Engineer: What surface of the target does the binder cover?

Analyst: The target is an Actinomycetes protein containing a cold shock domain. The antibody Fv covers a short helix and the loop after it, rich in aromatic and other nonpolar side chains, with charged residues around the edge. Every structure and binding effect here is computed, not measured.

Engineer: The target sequence is MVQATVRQWDEDEGWGIIDSEETPGGCWANFSMIEMPGYRFLTAGDSVILEWEAGEQDGFDYVAVRITPSPETSKG

The starting binder is VH: EVQLVESGGGLVQPGKSLKLSCEASGFTYSKDYSHWVRQAPGRGLESVAYISHDGSNSKYADAVKGRFTVSRDNAKNLLFLQMNILKSEDTAMYYCARSDIYNMYWGQGTMVTVSS VL: DIQMTQSPSSLPASLGDRVTINCQASQDISKSFNWYQQKPGKAPKLLIYYASRLVDGVPSRFSGSGSGRDSSFTISSLESEDIGSYYCQQSFLKLMTFGPGTKLEIK

In silico complex, binder last:
């Protein structure tokens, strides 16, 4: 599990890219892996805790298997 | 602390209109979806509508589509439900609900009774 | 639309009992199950989200599990304050859908 930052998110398609030190090039992420109470989406710049696996998806070498929004998402 | 307070309920005749309000305080999360959920006496919870944080995306349960309108005024931290053409089956406690990354918060509700 | 069902509809139990409530969704929703408690005359309170994540401050005797179309909610040792109704809810779509509820009573 690693501290990560959301690079971009497509709310209409329900996926995005998350950056971390452990996933060079970016980690592909689907909304279904986000652990939060309401409707699940992210925004570019959000801080998250990322759990990932190696795997090819849409040109990325890493796939998210768990995404937990960070308690510090209030920072701008 | 986060608080949601509904108001505007009451006794109305069928076919009439009523506007509910929900005032939020203590909320720092700006990306919420806000909801109206109702509960008829002795019954379960039924979703009525949702609206996105900027008001650009909203949807309604089939039972109220075309009669109810959800809106929000973010400058005043208010959520609204305009209820038109009220029916006896709309009789319920109406709750507003709003999420952050930790929780789904609920008000204590406002009672709407539609009776001749 | 996603329909949610629950069983049982009513559950008499004794203090200290292990209590389990089941929920089914009409389609695969992965872990998009939330569980609420509603005490008589009060608003619903979220206890569990994402099938198994406990809301901060909720006692550890409450737990949840499941994925796909099924979720279960358990109270490991029933206390008198746990009396009330329990609802599952799907968080997969923006418009929330609730199960019909389970009324938990002390016998």
């Amino acid at each position: 599990m690693v501290q990560a930052t959301v690079r971009q998110w497509d709310e209409d398609e329900g996926w995005g890219i998350i950056d971390s030190e452990e996933t060079p090039g970016g980690c592909w992420a689907n909304f279904s892996m986000i652990e939060m109470p309401g409707y699940r989406f992210l925004t570019a710049g959000d801080s998250v805790i990322l759990e990932w696996e190696a795997g090819e998806q849409d040109g990325f070498d890493y796939v998210a298997v768990r995404i937990t929004p960070s308690p510090e998402t209030s920072k701008g | 602390e986060v608080q949601l307070v509904e108001s505007g309920g009451g006794l109305v005749q069928p076919g009439k209109s009523l506007k509910l309000s929900c005032e939020a305080s203590g909320f720092t999360y700006s990306k919420d979806y806000s909801h109206w959920v109702r509960q008829a006496p002795g019954r379960g919870l039924e979703s009525v509508a949702y609206i996105s944080h900027d008001g650009s995306n909203s949807k309604y349960a089939d039972a109220v589509k075309g009669r109810f309108t959800v809106s929000r005024d973010n400058a005043k931290n208010l959520l609204f439900l305009q209820m038109n053409i009220l029916k006896s089956e709309d009789t319920a406690m109406y709750y507003c609900a709003r999420s952050d990354i930790y929780n789904m918060y609920w008000g204590q509700g406002t009672m709407v009774t539609v009776s001749s | 639309d996603i329909q949610m069902t629950q069983s049982p509809s009513s559950l008499p139990a004794s203090l200290g009992d292990r209590v389990t409530i089941n929920c089914q969704a009409s389609q695969d929703i992965s872990k998009s199950f939330n569980w609420y408690q509603q005490k008589p005359g009060k608003a619903p309170k979220l206890l569990i989200y994402y099938a198994s994540r406990l809301v901060d401050g909720v006692p550890s005797r409450f737990s949840g599990s499941g994925s796909g179309r099924d979720s279960s909610f358990t109270i490991s040792s029933l206390e008198s304050e746990d009396i009330g109704s329990y609802y599952c809810q799907q968080s997969f779509l923006k418009l929330m859908t609730f199960g019909p509820g389970t009324k938990l009573e002390i016998k």

Numbering runs sequentially along each chain. Binder residues carry VH or VL, and all others belong to the target. Each mutant is compared with the template, the best design so far.

Take VH K31R + VL S30R + VL K94Y. VH Lys31 packs on Phe41, hydrogen-bonds to Thr43 and pairs with Asp46. VL Ser30 grazes Ser32, and VL Lys94 rests on Tyr39. Is the predicted effect enhancing, neutral or detrimental?

Analyst: Detrimental. The mutant has no reliable docked position, so contacts cannot say which mutation is responsible.

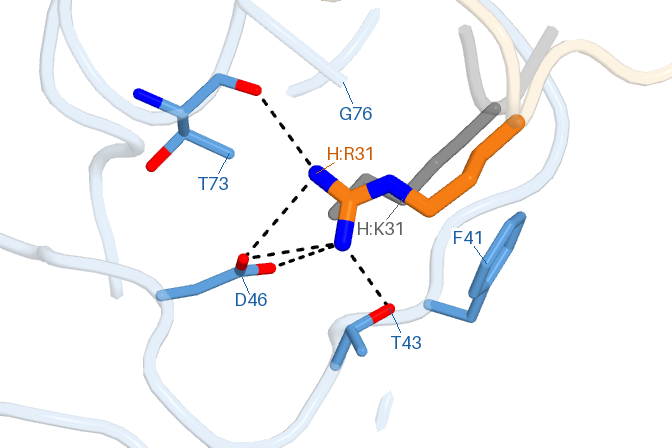
VH K31R near Phe41, Thr43 and Asp46, with the old side chain gray, the new one orange and target residues blue. These views use one predicted model apiece and draw its polar contacts as dashes; the discussion ignores those that don't recur across predictions.

Engineer: In VL S91D + VL L93E, the old serine skims the loop from Pro37 to Arg40, and the leucine brushes Tyr39. Is predicted binding worse or better?

Analyst: Much better, and this becomes the template. VL Asp91 forms a salt bridge with Arg40 and hydrogen-bonds to the Gly38 backbone, while VL Glu93 stays peripheral. The mutations come together, but a short acid meeting both arginine and exposed backbone is the likelier cause.

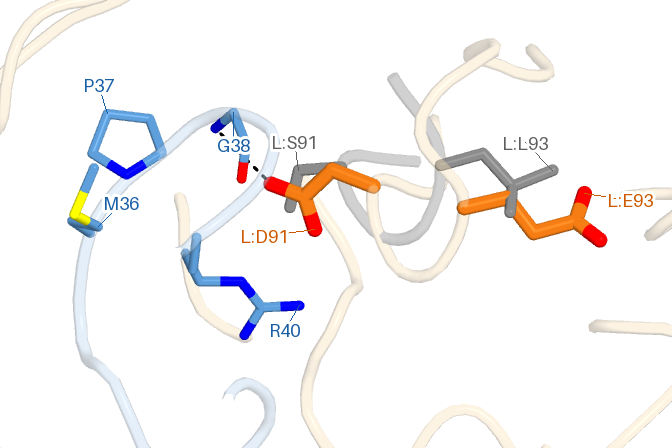
VL S91D + VL L93E, with Pro37, Gly38 and Arg40.

Engineer: VH I101L + VL D91T replaces that aspartate and an isoleucine lying against Met36 and Pro69. Does it reduce predicted affinity?

Analyst: Yes, sharply. VH Leu101 keeps the same partners, but VL Thr91 retains only a main-chain hydrogen bond to Arg40. Losing the charge and the hold on Gly38 probably explains it.

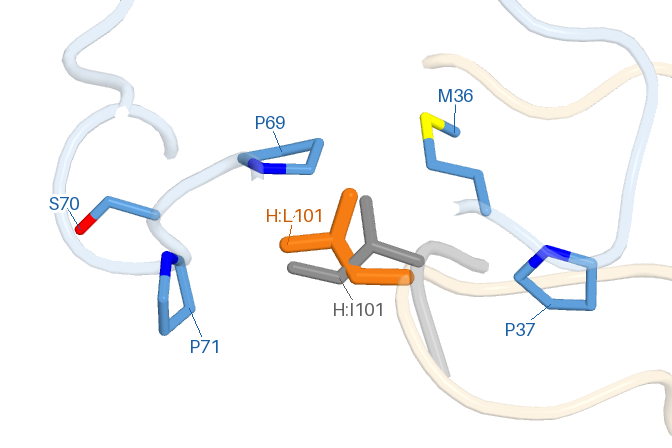
VH I101L beside Met36 and Pro69.

Engineer: Classify VH Y29H + VH I101R + VH M104R. The tyrosine grazes Met36, the isoleucine packs on Met36 and Pro69, and the methionine skims Pro37 and Gly38.

Analyst: Strongly detrimental, by prediction. VH Arg101 reaches Asp46 and VH Arg104 bonds to the loop backbone, but the binder shifts, and VH Lys31 loses Thr43 and Asp46. VH His29 has no stable partner. The arginines seem to gain polar contacts at the expense of the existing fit.

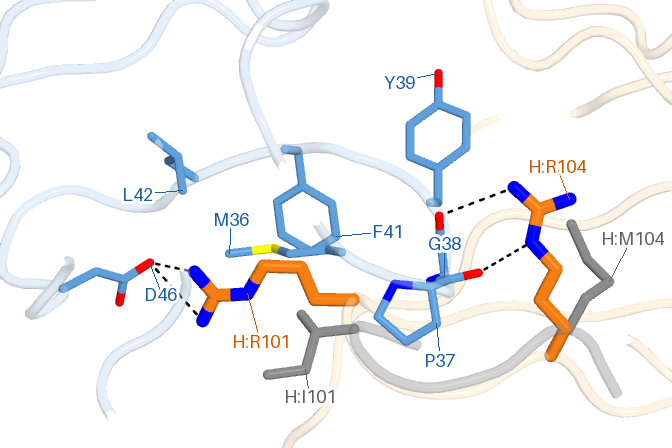
VH I101R + VH M104R, with Met36, Pro37, Gly38 and Asp46 and the old binder superimposed on the new pose.

Engineer: In VL Y49F + VL D91E + VL F92V, the framework tyrosine covers Met36 and Pro37, the aspartate holds Gly38 and Arg40, and the phenylalanine covers Phe31 and Ser32. Worse or better?

Analyst: Predicted binding is far worse. VL Phe49 keeps its partners, but VL Glu91 misses Arg40 and bonds to the Tyr39 backbone, while VL Val92 reaches only Phe31. The longer acid and smaller hydrophobe may both fit poorly.

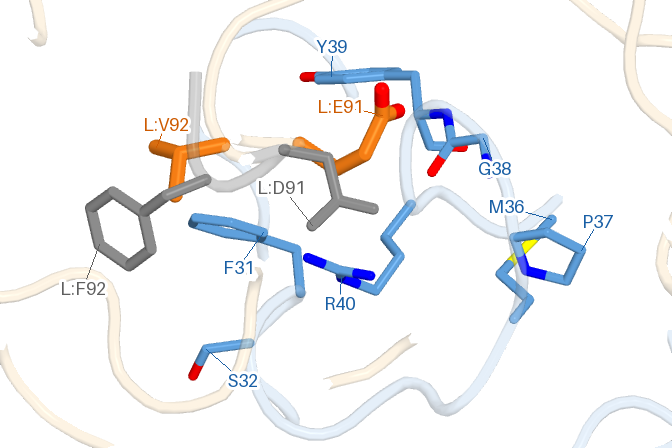
VL D91E + VL F92V, with Phe31, Gly38, Tyr39 and Arg40.

Engineer: VH K31T + VH I101M + VL Y49W changes the lysine paired with Asp46 and two residues packed on Met36. Does affinity fall?

Analyst: Yes, predicted affinity drops steeply, and no dependable pose emerges. Threonine cannot keep the salt bridge, but no mutation can be singled out.

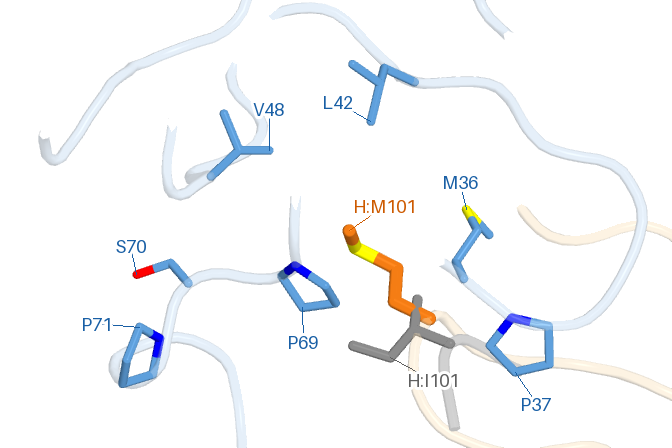
VH I101M near Met36 and Pro69.

Engineer: How would you class VH H53Y + VH S99N + VL F92W? The histidine bonds to Glu11 and packs on Phe41, the serine grazes Pro37 and Gly38, and the phenylalanine covers Phe31 and Ser32.

Analyst: Enhancing in the prediction, so all three enter the template. VH Asn99 hydrogen-bonds to the Pro37 backbone and packs on Gly38. VH Tyr53 keeps Phe41 but not Glu11, and VL Trp92 keeps its predecessor's partners. The amide's longer reach and the broader indole may both help.

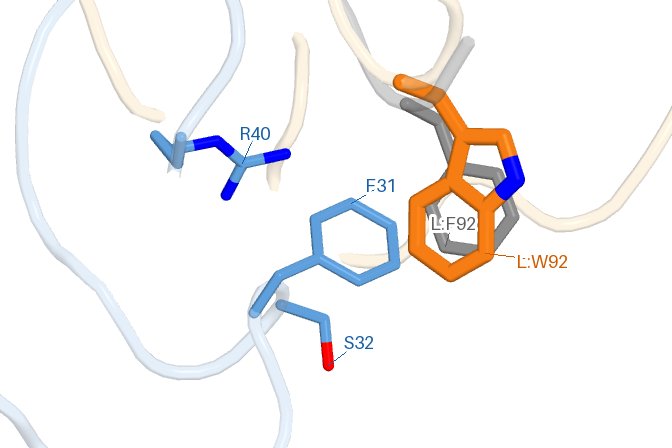
VL F92W beside Phe31 and Ser32.

Engineer: VH N99L + VH Y102W replaces that asparagine and a tyrosine lightly touching Pro37 and Pro71. Is binding worse or better?

Analyst: Predicted to be worse. VH Leu99 packs on Pro37 and VH Trp102 on Pro69, but the backbone hydrogen bond goes, and VH Ile101 leaves Met36. Nonpolar bulk seems a poor substitute for that bond.

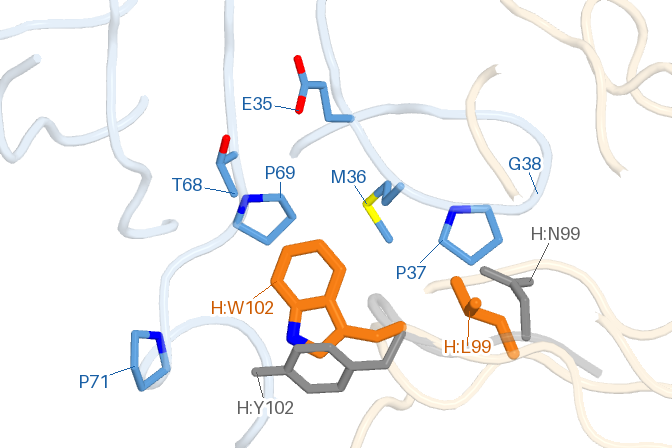
VH N99L + VH Y102W, with Pro37, Gly38, Pro69 and Pro71.

Engineer: In VH S52K + VH I101L, the serine has no lasting contact, and the isoleucine sits on Met36 and Pro69. Is affinity reduced?

Analyst: No, predicted affinity seems steady, so the template stays. VH Lys52 pairs with Glu11 and packs on Phe41, and the leucine keeps the isoleucine's partners. The new contacts bring no evident gain, perhaps because surface salt bridges compete with water.

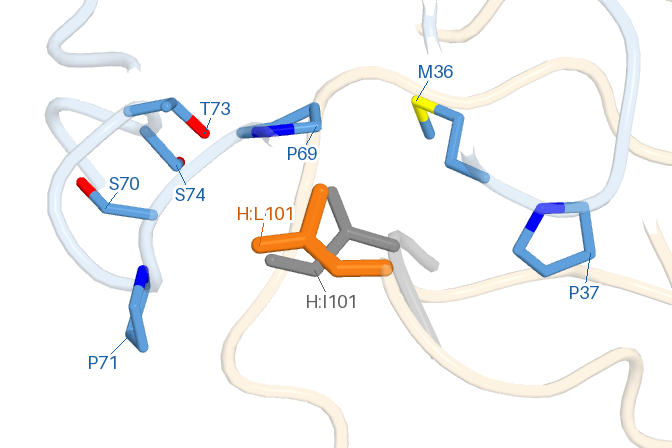
VH I101L with Met36, Pro69 and Pro71.

Engineer: Classify VH I101W + VL D91E. The isoleucine packs on Met36 and Pro69, and in this template the aspartate mainly engages Gly38.

Analyst: The predicted effect is detrimental. VH Trp101 spreads over Ile34, Met36, Leu42, Pro69 and their neighbours, and VL Glu91 still bonds to Gly38, though VL Tyr50 leaves Arg40. The contacts do not explain the decline, and touching more surface evidently guarantees nothing.

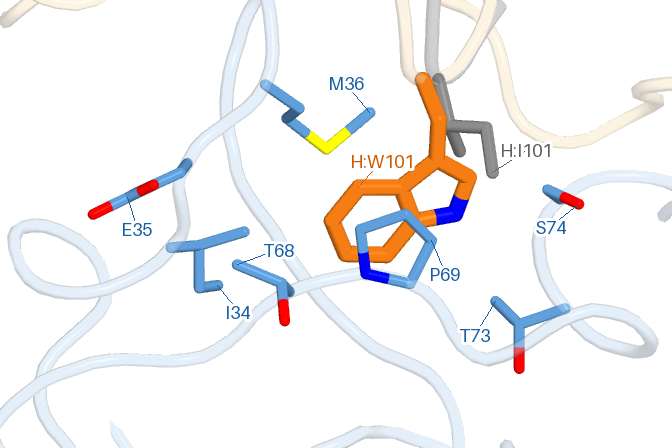
VH I101W among Ile34, Glu35, Met36 and Pro69.

Engineer: In VH S30P + VH Y53N + VL Y50L, the serine has no regular partner, VH Tyr53 packs on Phe41, and VL Tyr50 covers Glu35 and Arg40 while bonding to the Ser32 backbone. Worse or better?

Analyst: Neither; predicted binding is about unchanged. VH Pro30 grazes Thr73, VH Asn53 only brushes Phe41, and VL Leu50 keeps just Glu35. Both tyrosines may be dispensable, although a new bond from VL Lys94 to the Glu11 backbone could mask a cost.

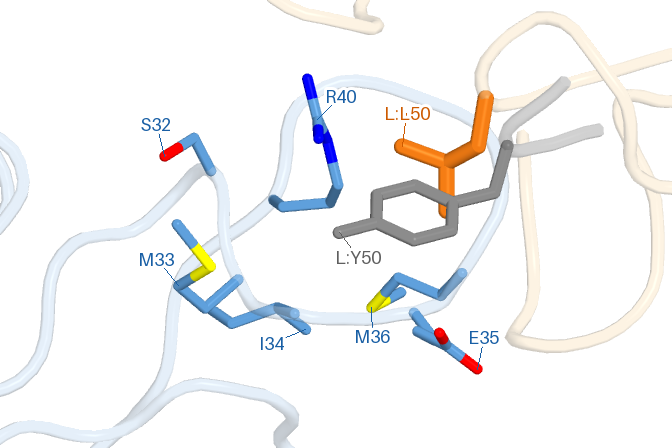
VL Y50L with Ser32, Glu35 and Arg40.

Engineer: VH N103W + VL S32Y replaces an asparagine grazing Pro37 and a serine hydrogen-bonded to Arg40. Does it lower affinity?

Analyst: Yes, predicted affinity falls greatly. No convincing complex forms, and either large ring might crowd the interface.

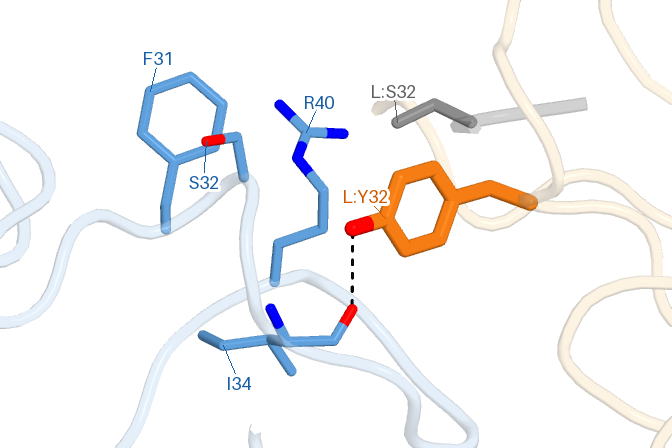
VL S32Y near Phe31 and Arg40.

Engineer: Classify VH T28E + VH Y33L + VL S32Y. The threonine skims the target's tail, the tyrosine bonds to Glu11 and packs on Tyr39 and Phe41, and the serine bonds to Arg40.

Analyst: Strongly detrimental in the prediction, again without a trustworthy pose. The recurring VL S32Y is suspect, but leucine at VH 33 also lacks the ring and hydroxyl that suit this aromatic, acidic patch.

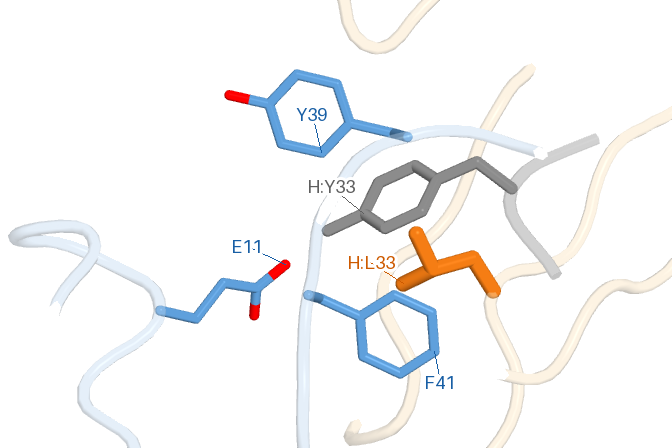
VH Y33L with Glu11, Tyr39 and Phe41.

Engineer: With VH Y53F + VL K94P, the old residues rest on Phe41 and Tyr39 respectively. Is binding worse or better?

Analyst: Neither, as modelled. VH Phe53 loses regular contact, while VL Pro94 still packs on Tyr39. Both positions appear tolerant.

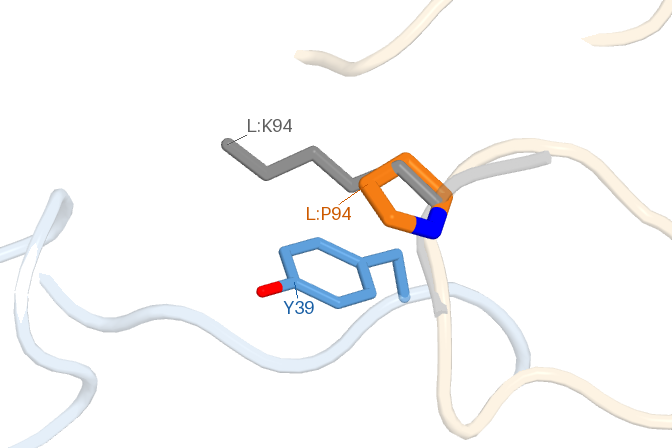
VL K94P beside Tyr39.

Engineer: In VH D100E + VL S32H + VL Y50F, the aspartate skims Met36 and Pro37, the serine bonds to Arg40, and the tyrosine engages Ser32, Glu35 and Arg40. Does affinity decrease?

Analyst: Yes, predicted affinity drops a long way. VH Glu100 stays marginal, VL His32 bonds to Arg40 and the target's Ser32 backbone, and VL Phe50 keeps only Glu35. Leucine at VL 50 loses the same contacts without evident harm, so bulk at VL 32 is the likelier culprit, despite its bonds.

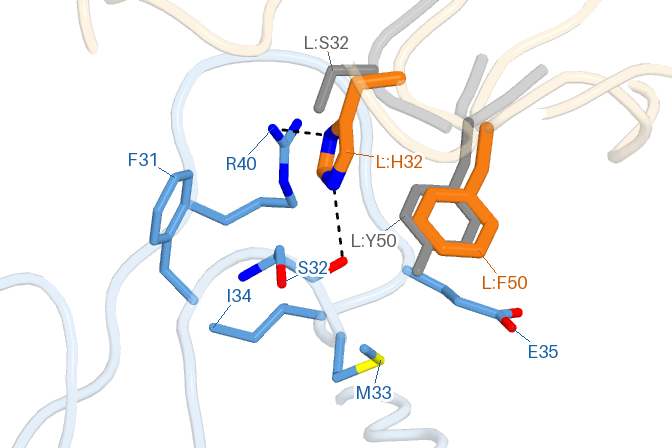
VL S32H + VL Y50F, with Ser32, Glu35 and Arg40.

Engineer: How do you class VH Y29F + VL D91S + VL W92F? The tyrosine grazes Met36, the aspartate holds Gly38, and the tryptophan covers Phe31 and Ser32.

Analyst: The prediction is strongly detrimental. VH Phe29 packs on Met36, but VL Ser91 loses Gly38, VL Phe92 loses Ser32, and VH Asn99 loses its bond to Pro37. Undoing both CDR-L3 mutations probably loosens the hold on the loop.

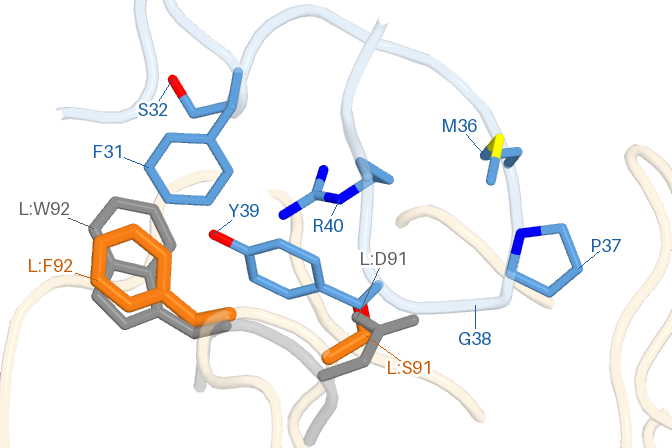
VL D91S + VL W92F, with Phe31, Ser32, Gly38 and Arg40.

Engineer: In VH S52K + VH I101L + VL Y49W, the serine lacks a partner, the isoleucine packs on Met36 and Pro69, and the tyrosine on Met36 and Pro37. Worse or better?

Analyst: Predicted binding is better, making this the template. VL Trp49 extends to Glu35, VH Leu101 adds Pro71, and VH Lys52 and VL Lys94 both pair with Glu11. The two VH mutations alone are neutral, so the tryptophan makes the difference, probably by covering more of the loop. Its earlier poor showing comes with different companion mutations.

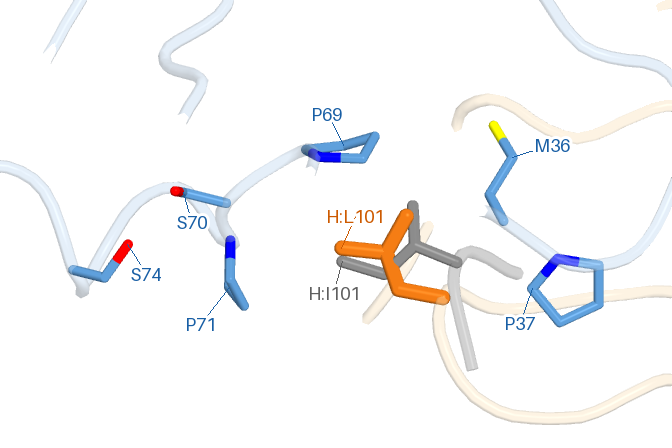
VH I101L against Met36, Pro69 and Pro71.

Engineer: Which design is best overall?

Analyst: That last mutant, with a confidently modelled interface and far better predicted binding than the start. It carries VH S52K + H53Y + S99N + I101L and VL Y49W + S91D + F92W + L93E.

Its sequence is VH: EVQLVESGGGLVQPGKSLKLSCEASGFTYSKDYSHWVRQAPGRGLESVAYIKYDGSNSKYADAVKGRFTVSRDNAKNLLFLQMNILKSEDTAMYYCARNDLYNMYWGQGTMVTVSS VL: DIQMTQSPSSLPASLGDRVTINCQASQDISKSFNWYQQKPGKAPKLLIWYASRLVDGVPSRFSGSGSGRDSSFTISSLESEDIGSYYCQQDWEKLMTFGPGTKLEIK

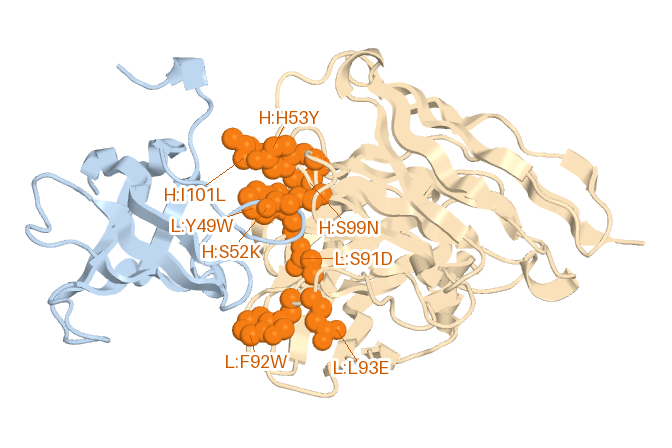
The final complex, with the target pale blue, the binder pale orange and side chains that differ from the start as orange spheres.

Engineer: What does this target want from a binder?

Analyst: The predictions favor short polar side chains against the loop: aspartate at VL 91 for Gly38 and Arg40, and asparagine at VH 99 for the Pro37 backbone. Around these they favor tryptophan at VL 49 over Glu35 to Pro37, a large aromatic at VL 92 over Phe31, and leucine or isoleucine at VH 101 against Met36 and Pro69. VH Tyr33 on Glu11, Tyr39 and Phe41, and VH Lys31 by Asp46, look worth keeping, while VH 53, VL 50 and VL 94 seem more forgiving.

They disfavor replacing VL Asp91, even with glutamate, enlarging VL Ser32, and putting arginine or tryptophan into CDR-H3, though each of those warnings rests on mutants with several changes.